Biochemist: Our target is Prophage Lp2 protein 24 from Peptoniphilus: MIHKIVIKNRLPGMNEVINKNRVNKFAGARLKKETTEMIAWNIKAQMNGKIKNQIDITFKWHCKDKRRDKDNIMSAQKFIFDGLQMAGIIKNDGWNEVRNISHEFLMSGTEMVEIYMQEV

The starting nanobody is: QVQLVETGGGLVQAGGSLRLSCAASGNIFIHNHQGWFRQAPGKQRELVAAIGTLGGLEYADSVKGRFTISRDNTKGSVYLQMNSLKPEDTAVYYCAAFRLINSRRIQVYWGRGTQVTVSS

A model of the two together, with the target as the first chain:
Amino acid sequence: MIHKIVIKNRLPGMNEVINKNRVNKFAGARLKKETTEMIAWNIKAQMNGKIKNQIDITFKWHCKDKRRDKDNIMSAQKFIFDGLQMAGIIKNDGWNEVRNISHEFLMSGTEMVEIYMQEV
Amino acid sequence: QVQLVETGGGLVQAGGSLRLSCAASGNIFIHNHQGWFRQAPGKQRELVAAIGTLGGLEYADSVKGRFTISRDNTKGSVYLQMNSLKPEDTAVYYCAAFRLINSRRIQVYWGRGTQVTVSS
Repeated sequence: MIHKIVIKNRLPGMNEVINKNRVNKFAGARLKKETTEMIAWNIKAQMNGKIKNQIDITFKWHCKDKRRDKDNIMSAQKFIFDGLQMAGIIKNDGWNEVRNISHEFLMSGTEMVEIYMQEV
Repeated sequence: QVQLVETGGGLVQAGGSLRLSCAASGNIFIHNHQGWFRQAPGKQRELVAAIGTLGGLEYADSVKGRFTISRDNTKGSVYLQMNSLKPEDTAVYYCAAFRLINSRRIQVYWGRGTQVTVSS
């Protein structure tokens, strides 16, 4: 069974968190919290229930420009895994819950991410 | 239990404007995130605009510059001013709110939705 979630927002990466911490030592933590909560809210809008089987997960990152390196863009996966847990979709993001992780990058004129979860 | 009631939907010509309102009943003040989601036929429900407890704003990329979310802090009521409407904005618009149950989970409240139809 395959599940799809779409987050139609530009997500911060770890570089943005680091930069916030340079301004204020609590600002990075606040950015993480707010990002995770908004992702959890988006997930609850699009999915019900829990995935009990192990999953393969694919992130399709849509970008407006090339100003951010791919490793920074994909680092937002941490917030998505936390959001999935906060929304109650997965119990954990460990070896038993997640098998393979894949990232794809598209220049599509919008900032968004499509998240595909295939039950193994 | 909080109940959310949307008003202000309807039929409007492309380029026009509408203002949606969301009133809470029961425990009127949810001091958490409030916002608007929409769902077009055959599509997933998507975030349109959100306002956080500290006033932080988030907008879907497709509505930036055209839509404005606001809140009456006295009541916690939420408004969505929609300008320069396009046919692709046609959807059922849902008022929503969430609160943290704990640091690990959220509870989401949804309104019944109001239809917005934008004719070409």

Where does it sit?

Structural biologist: Mainly on the target's helical stretch from R30 to Q46, around W41, with M86 alongside. Every structure and binding effect here is computed, not measured. Numbering runs sequentially along each chain, without an antibody scheme.

Biochemist: The first step is A97V with R104P in CDR3. A97 grazes target W41, and R104 target Q85 and M86. Does the pair cost us predicted binding?

Structural biologist: Yes, binding is lost. No reliable pose emerges, so contacts can't explain why.

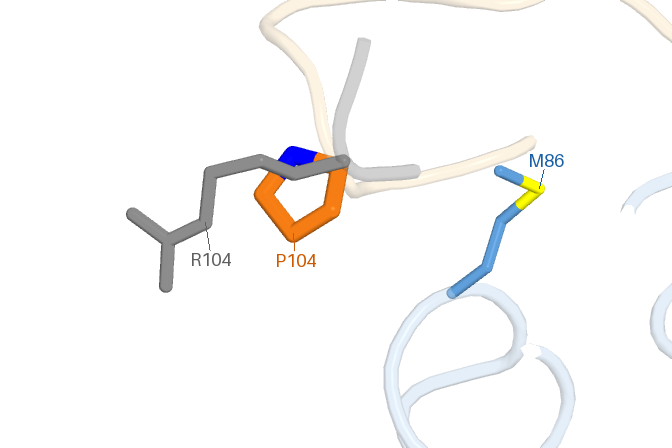
R104P near target M86, with old side chains gray, new ones orange and target residues blue. The close-ups each come from a single predicted structure, whose polar contacts are dashed; the discussion ignores those that don't recur across predictions.

Biochemist: Your verdict on Q34P with G35Y? Both CDR1 residues only brush target W41.

Structural biologist: A major predicted hindrance, again without a trustworthy pose. Proline or the added bulk may disturb the fold.

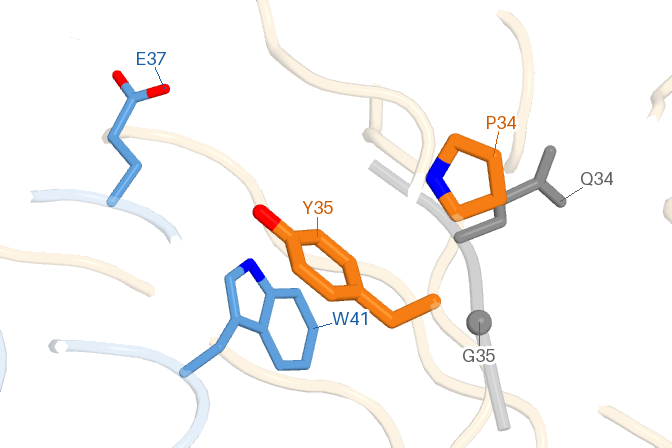
Q34P and G35Y near target E37 and W41.

Biochemist: H33 packs on target W41, while G52 in CDR2 has no steady partner. If I introduce H33T and G52F, does binding go down?

Structural biologist: No, it's predicted to rise. T33 keeps W41, and F52 reaches target E34 and M38, though a few contacts elsewhere fade. The ring plausibly covers exposed surface, but either mutation could be responsible. Both carry forward.

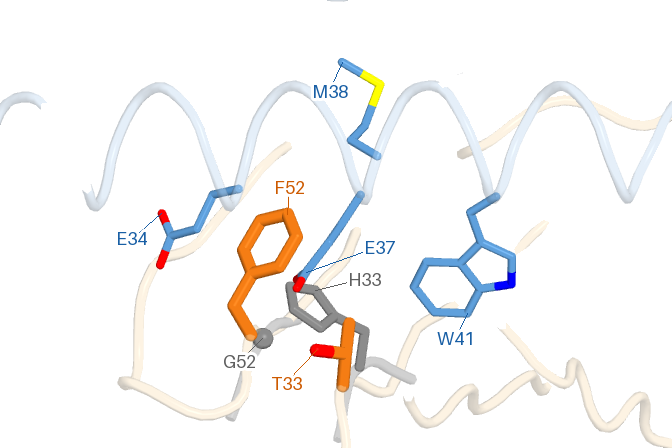
H33T and G52F with target E34, E37, M38 and W41.

Biochemist: L54 in CDR2 packs on target R30 and hydrogen-bonds to it through its backbone. Is binding gained or reduced with L54E?

Structural biologist: Neither; the prediction hardly moves. E54 trades R30 for a salt bridge with target K33, perhaps offset by repulsion from target E34. Leucine stays.

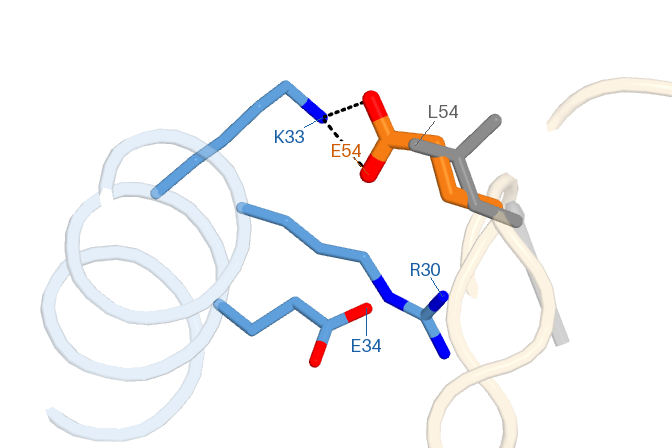
L54E with target R30, K33 and E34.

Biochemist: F52 rests on target E34 and M38, and G55 skims target R30. Do F52L and G55H cost us anything?

Structural biologist: Yes, predicted binding falls. H55 only grazes target E34, and L52 misses M38. New bonds from binder T53 to target E37 apparently don't compensate.

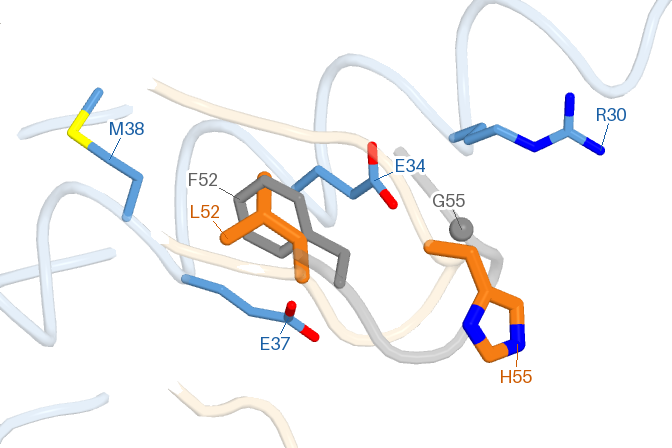
F52L and G55H with target R30, E34, E37 and M38.

Biochemist: V108 in CDR3 lies against target W41 and K44. Is V108I a help, a hindrance or neither?

Structural biologist: A predicted hindrance. Isoleucine touches the same partners, so the contacts leave this unexplained.

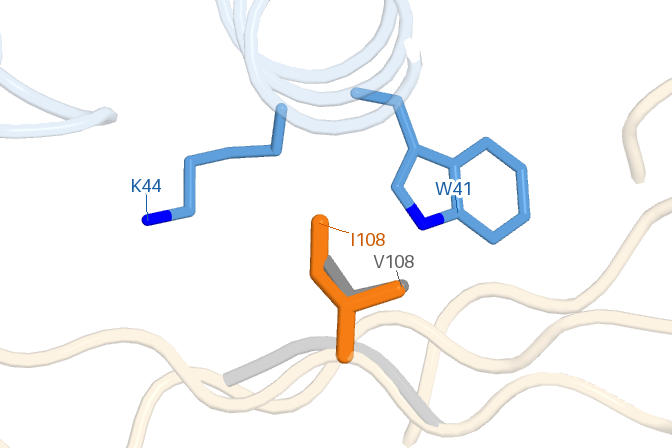
V108I with target W41 and K44.

Biochemist: I106 packs on target A40, K44 and M86, with a backbone hydrogen bond to M86. If I pair I106V with F52L, does binding drop?

Structural biologist: Yes, in the model. V106 loses A40 and the backbone bond, and L52 again misses M38. Either smaller side chain may fit less snugly.

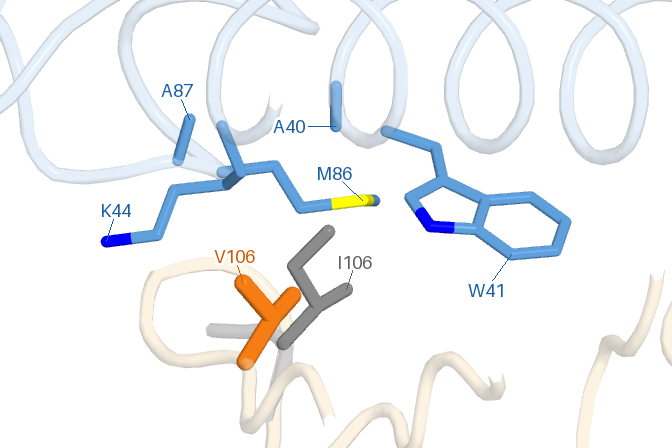
I106V with target A40, W41, K44 and M86.

Biochemist: F98 in CDR3 rests on target E37 and W41. Is binding gained or reduced with F98Y?

Structural biologist: Gained, by prediction. Tyrosine keeps that packing and hydrogen-bonds to E37, probably because its hydroxyl suits the carboxylate. Binder I106 gains target W41, though F52 leaves target M38. Y98 joins the best design so far.

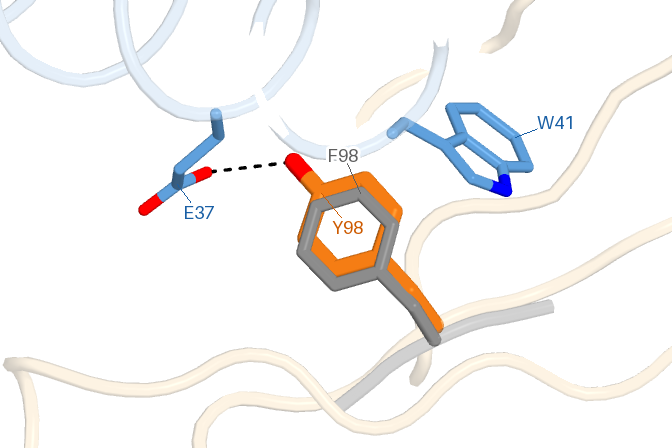
F98Y with target E37 and W41.

Biochemist: A97 grazes target W41, while I106 now touches target A40, W41 and M86. Is there a cost to A97P with I106N?

Structural biologist: Yes, a large predicted loss, with no dependable pose. Proline may distort the base of CDR3, or polar asparagine may suit that hydrophobic patch poorly.

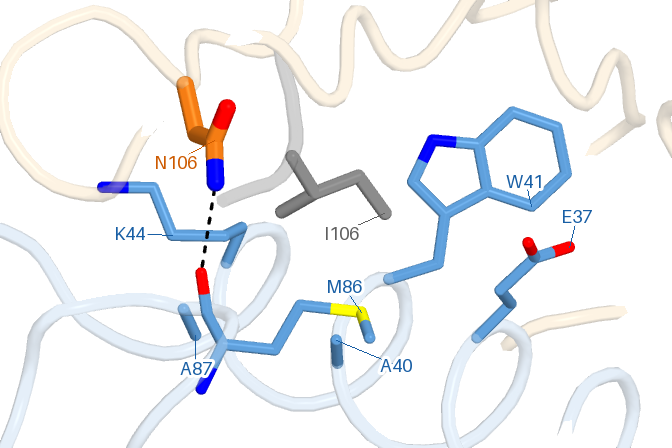
I106N with target A40, W41, K44 and M86.

Biochemist: And your verdict on A97L with S103N? S103 just brushes target M86.

Structural biologist: A severe predicted hindrance. The pose is too uncertain to read, though position 97 may lack room for leucine.

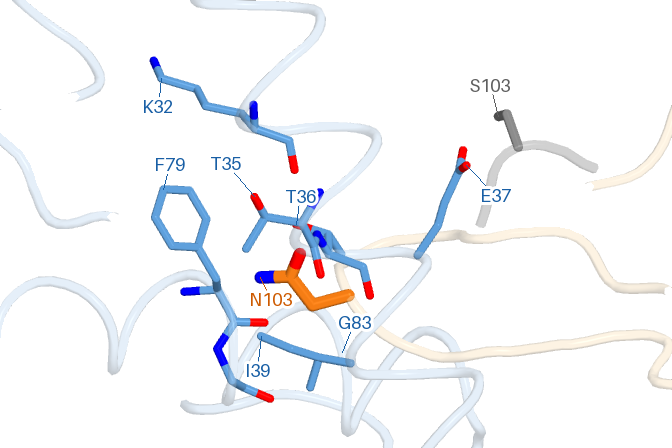
S103N overlaid on the earlier pose, with target residues including T36, E37 and G83.

Biochemist: G35 skims target W41, and Y59 target N9. If I introduce G35S and Y59R, does binding go down?

Structural biologist: Yes, predicted binding drops sharply. S35 packs on W41 and R59 still skims N9, but binder L100 loses target E37 and M86. Perhaps even serine crowds this spot.

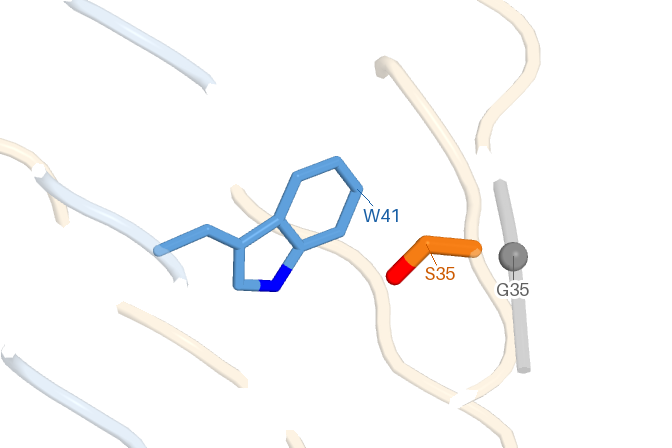
G35S beside target W41.

Biochemist: F29 in CDR1 has no steady target contact. Gained or reduced with F29S?

Structural biologist: Neither; computed binding is about level. Serine finds no partner either, which likely explains it. We keep F29.

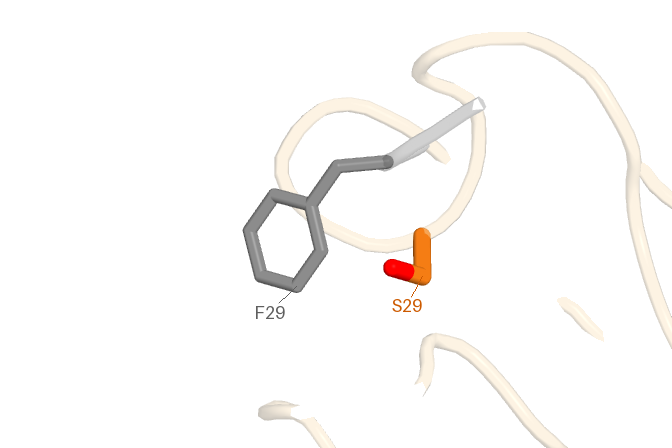
F29S with the old binder overlaid on the new pose, and no target residue close enough to draw.

Biochemist: Y98 holds target E37 and W41, and L100 packs on target E37 and M86. Do Y98W and L100S cost us?

Structural biologist: Yes, heavily, the prediction says. W98 keeps the packing without the hydrogen bond, and S100 loses M86 and scarcely reaches E37. Either loss could matter.

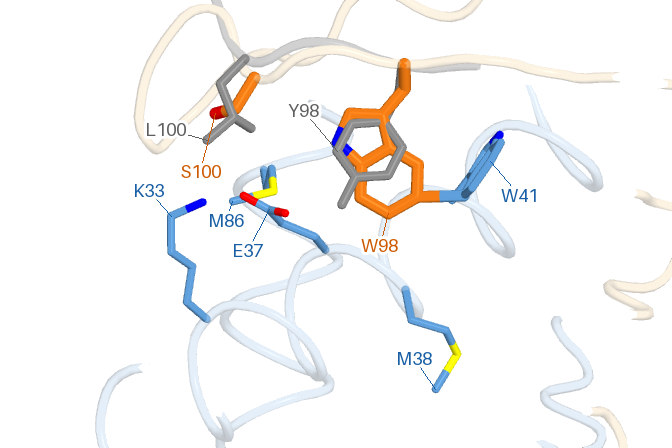
Y98W and L100S with target E37, W41 and M86.

Biochemist: R105 in CDR3 hydrogen-bonds to the backbone of target Q85 and packs on target G88. Does R105P help or hinder?

Structural biologist: It's predicted to hinder greatly. Proline touches target A87 and G88 but cannot donate that hydrogen bond, and binder I106 loses target W41. The loop probably loses an anchor.

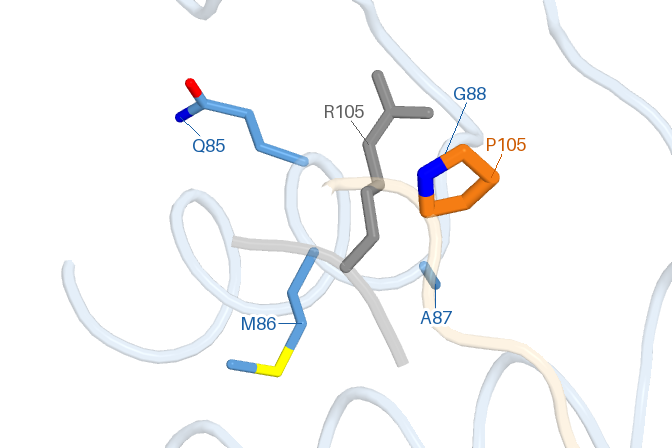
R105P with target Q85, M86, A87 and G88.

Biochemist: T33 packs on target W41. If I combine T33Y with R105S, again replacing Q85's partner, does binding go down?

Structural biologist: Yes, steeply in the model. Y33 only grazes target E37 and W41, S105 misses Q85, and binder I106 loses its backbone bond to target M86. Serine may be too short, or tyrosine too large.

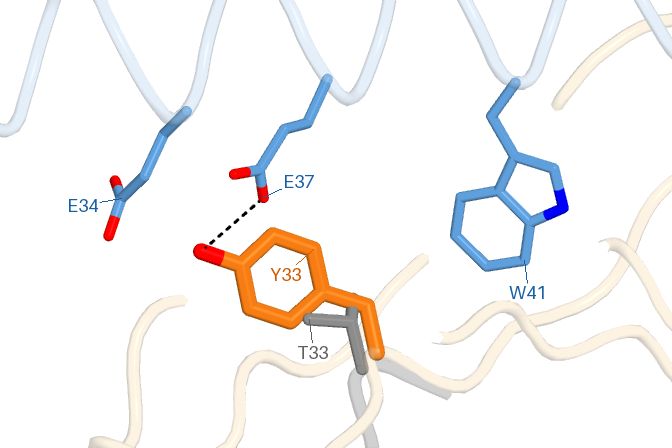
T33Y with target E34, E37 and W41.

Biochemist: A97 brushes target W41, and V108 packs on W41 and K44. Gained or reduced with A97I and V108D?

Structural biologist: Reduced, by prediction. I97 still only brushes W41, while D108 forms a salt bridge with K44 but leaves W41. The charge pair may not repay the lost packing, though I97 could be responsible.

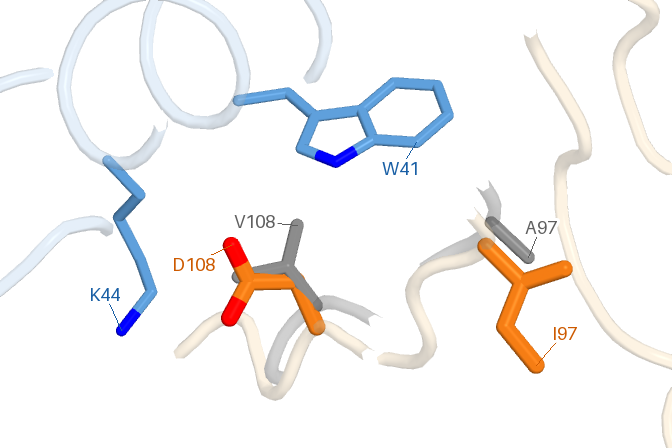
A97I and V108D with target W41 and K44.

Biochemist: Do G35V and R105F cost us anything? G35 skims target W41, and R105 holds target Q85 and G88.

Structural biologist: Yes, predicted binding falls a long way, with no credible pose. Valine may crowd position 35, and phenylalanine's ring cannot replace arginine's hydrogen bond.

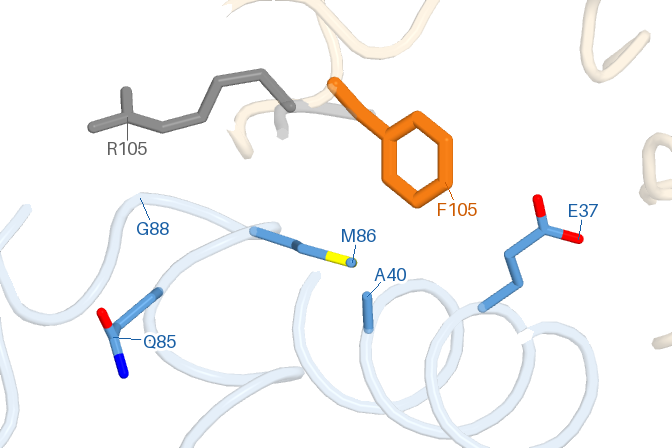
R105F with target Q85, M86 and G88.

Biochemist: G56 in CDR2 has no steady partner, and S103 brushes target M86. Your verdict on G56T with S103G?

Structural biologist: A predicted help, and both are kept. T56 hydrogen-bonds to target R30 and E34, plausibly because a hydroxyl can both accept and donate. G103 makes no steady contact, but binder I106 gains target A87, so the credit can't be assigned.

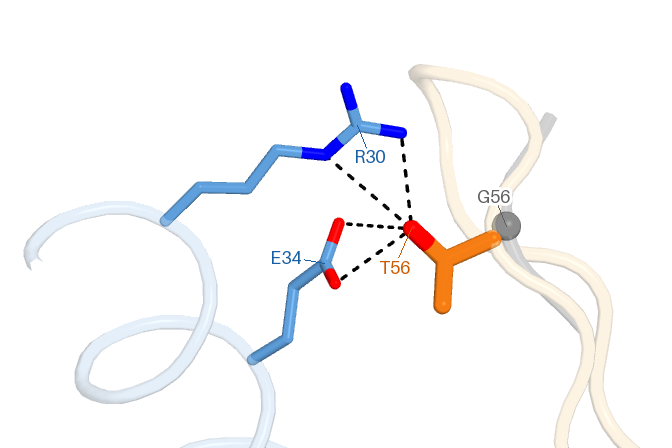
G56T with target R30 and E34.

Biochemist: Which design is best overall?

Structural biologist: That one, carrying H33T, G52F, G56T, F98Y and S103G. It has a confidently modelled interface and is predicted to bind far better than the start: QVQLVETGGGLVQAGGSLRLSCAASGNIFIHNTQGWFRQAPGKQRELVAAIFTLGTLEYADSVKGRFTISRDNTKGSVYLQMNSLKPEDTAVYYCAAYRLINGRRIQVYWGRGTQVTVSS

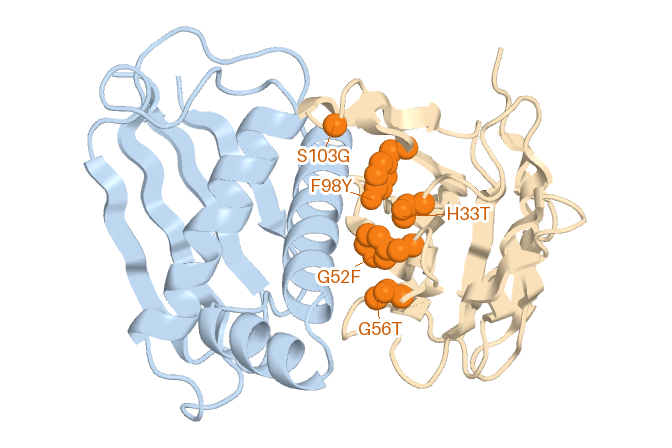
The final complex, target pale blue and binder pale orange, with changed side chains as orange spheres.

Biochemist: So what does this target want?

Structural biologist: The predictions favor close packing around target W41, from binder T33, F37, A96, Y98, I106 and V108, with hydrophobic L100 and I106 against target M86. They favor hydrogen-bonding side chains at the edges: Y98 for target E37, R105 for the target Q85 backbone and, less certainly, T56 for target R30 and E34, with aromatic F52 nearby. Binder E46 and D61 add salt bridges to target K8 and K64.

They argue against replacing binder R105 or V108. Enlarging G35 or A97, and shrinking F52, L100 or I106, also look unfavorable, though those mutations only appear in pairs. Neither step that places a new acid beside a target lysine improves predicted binding.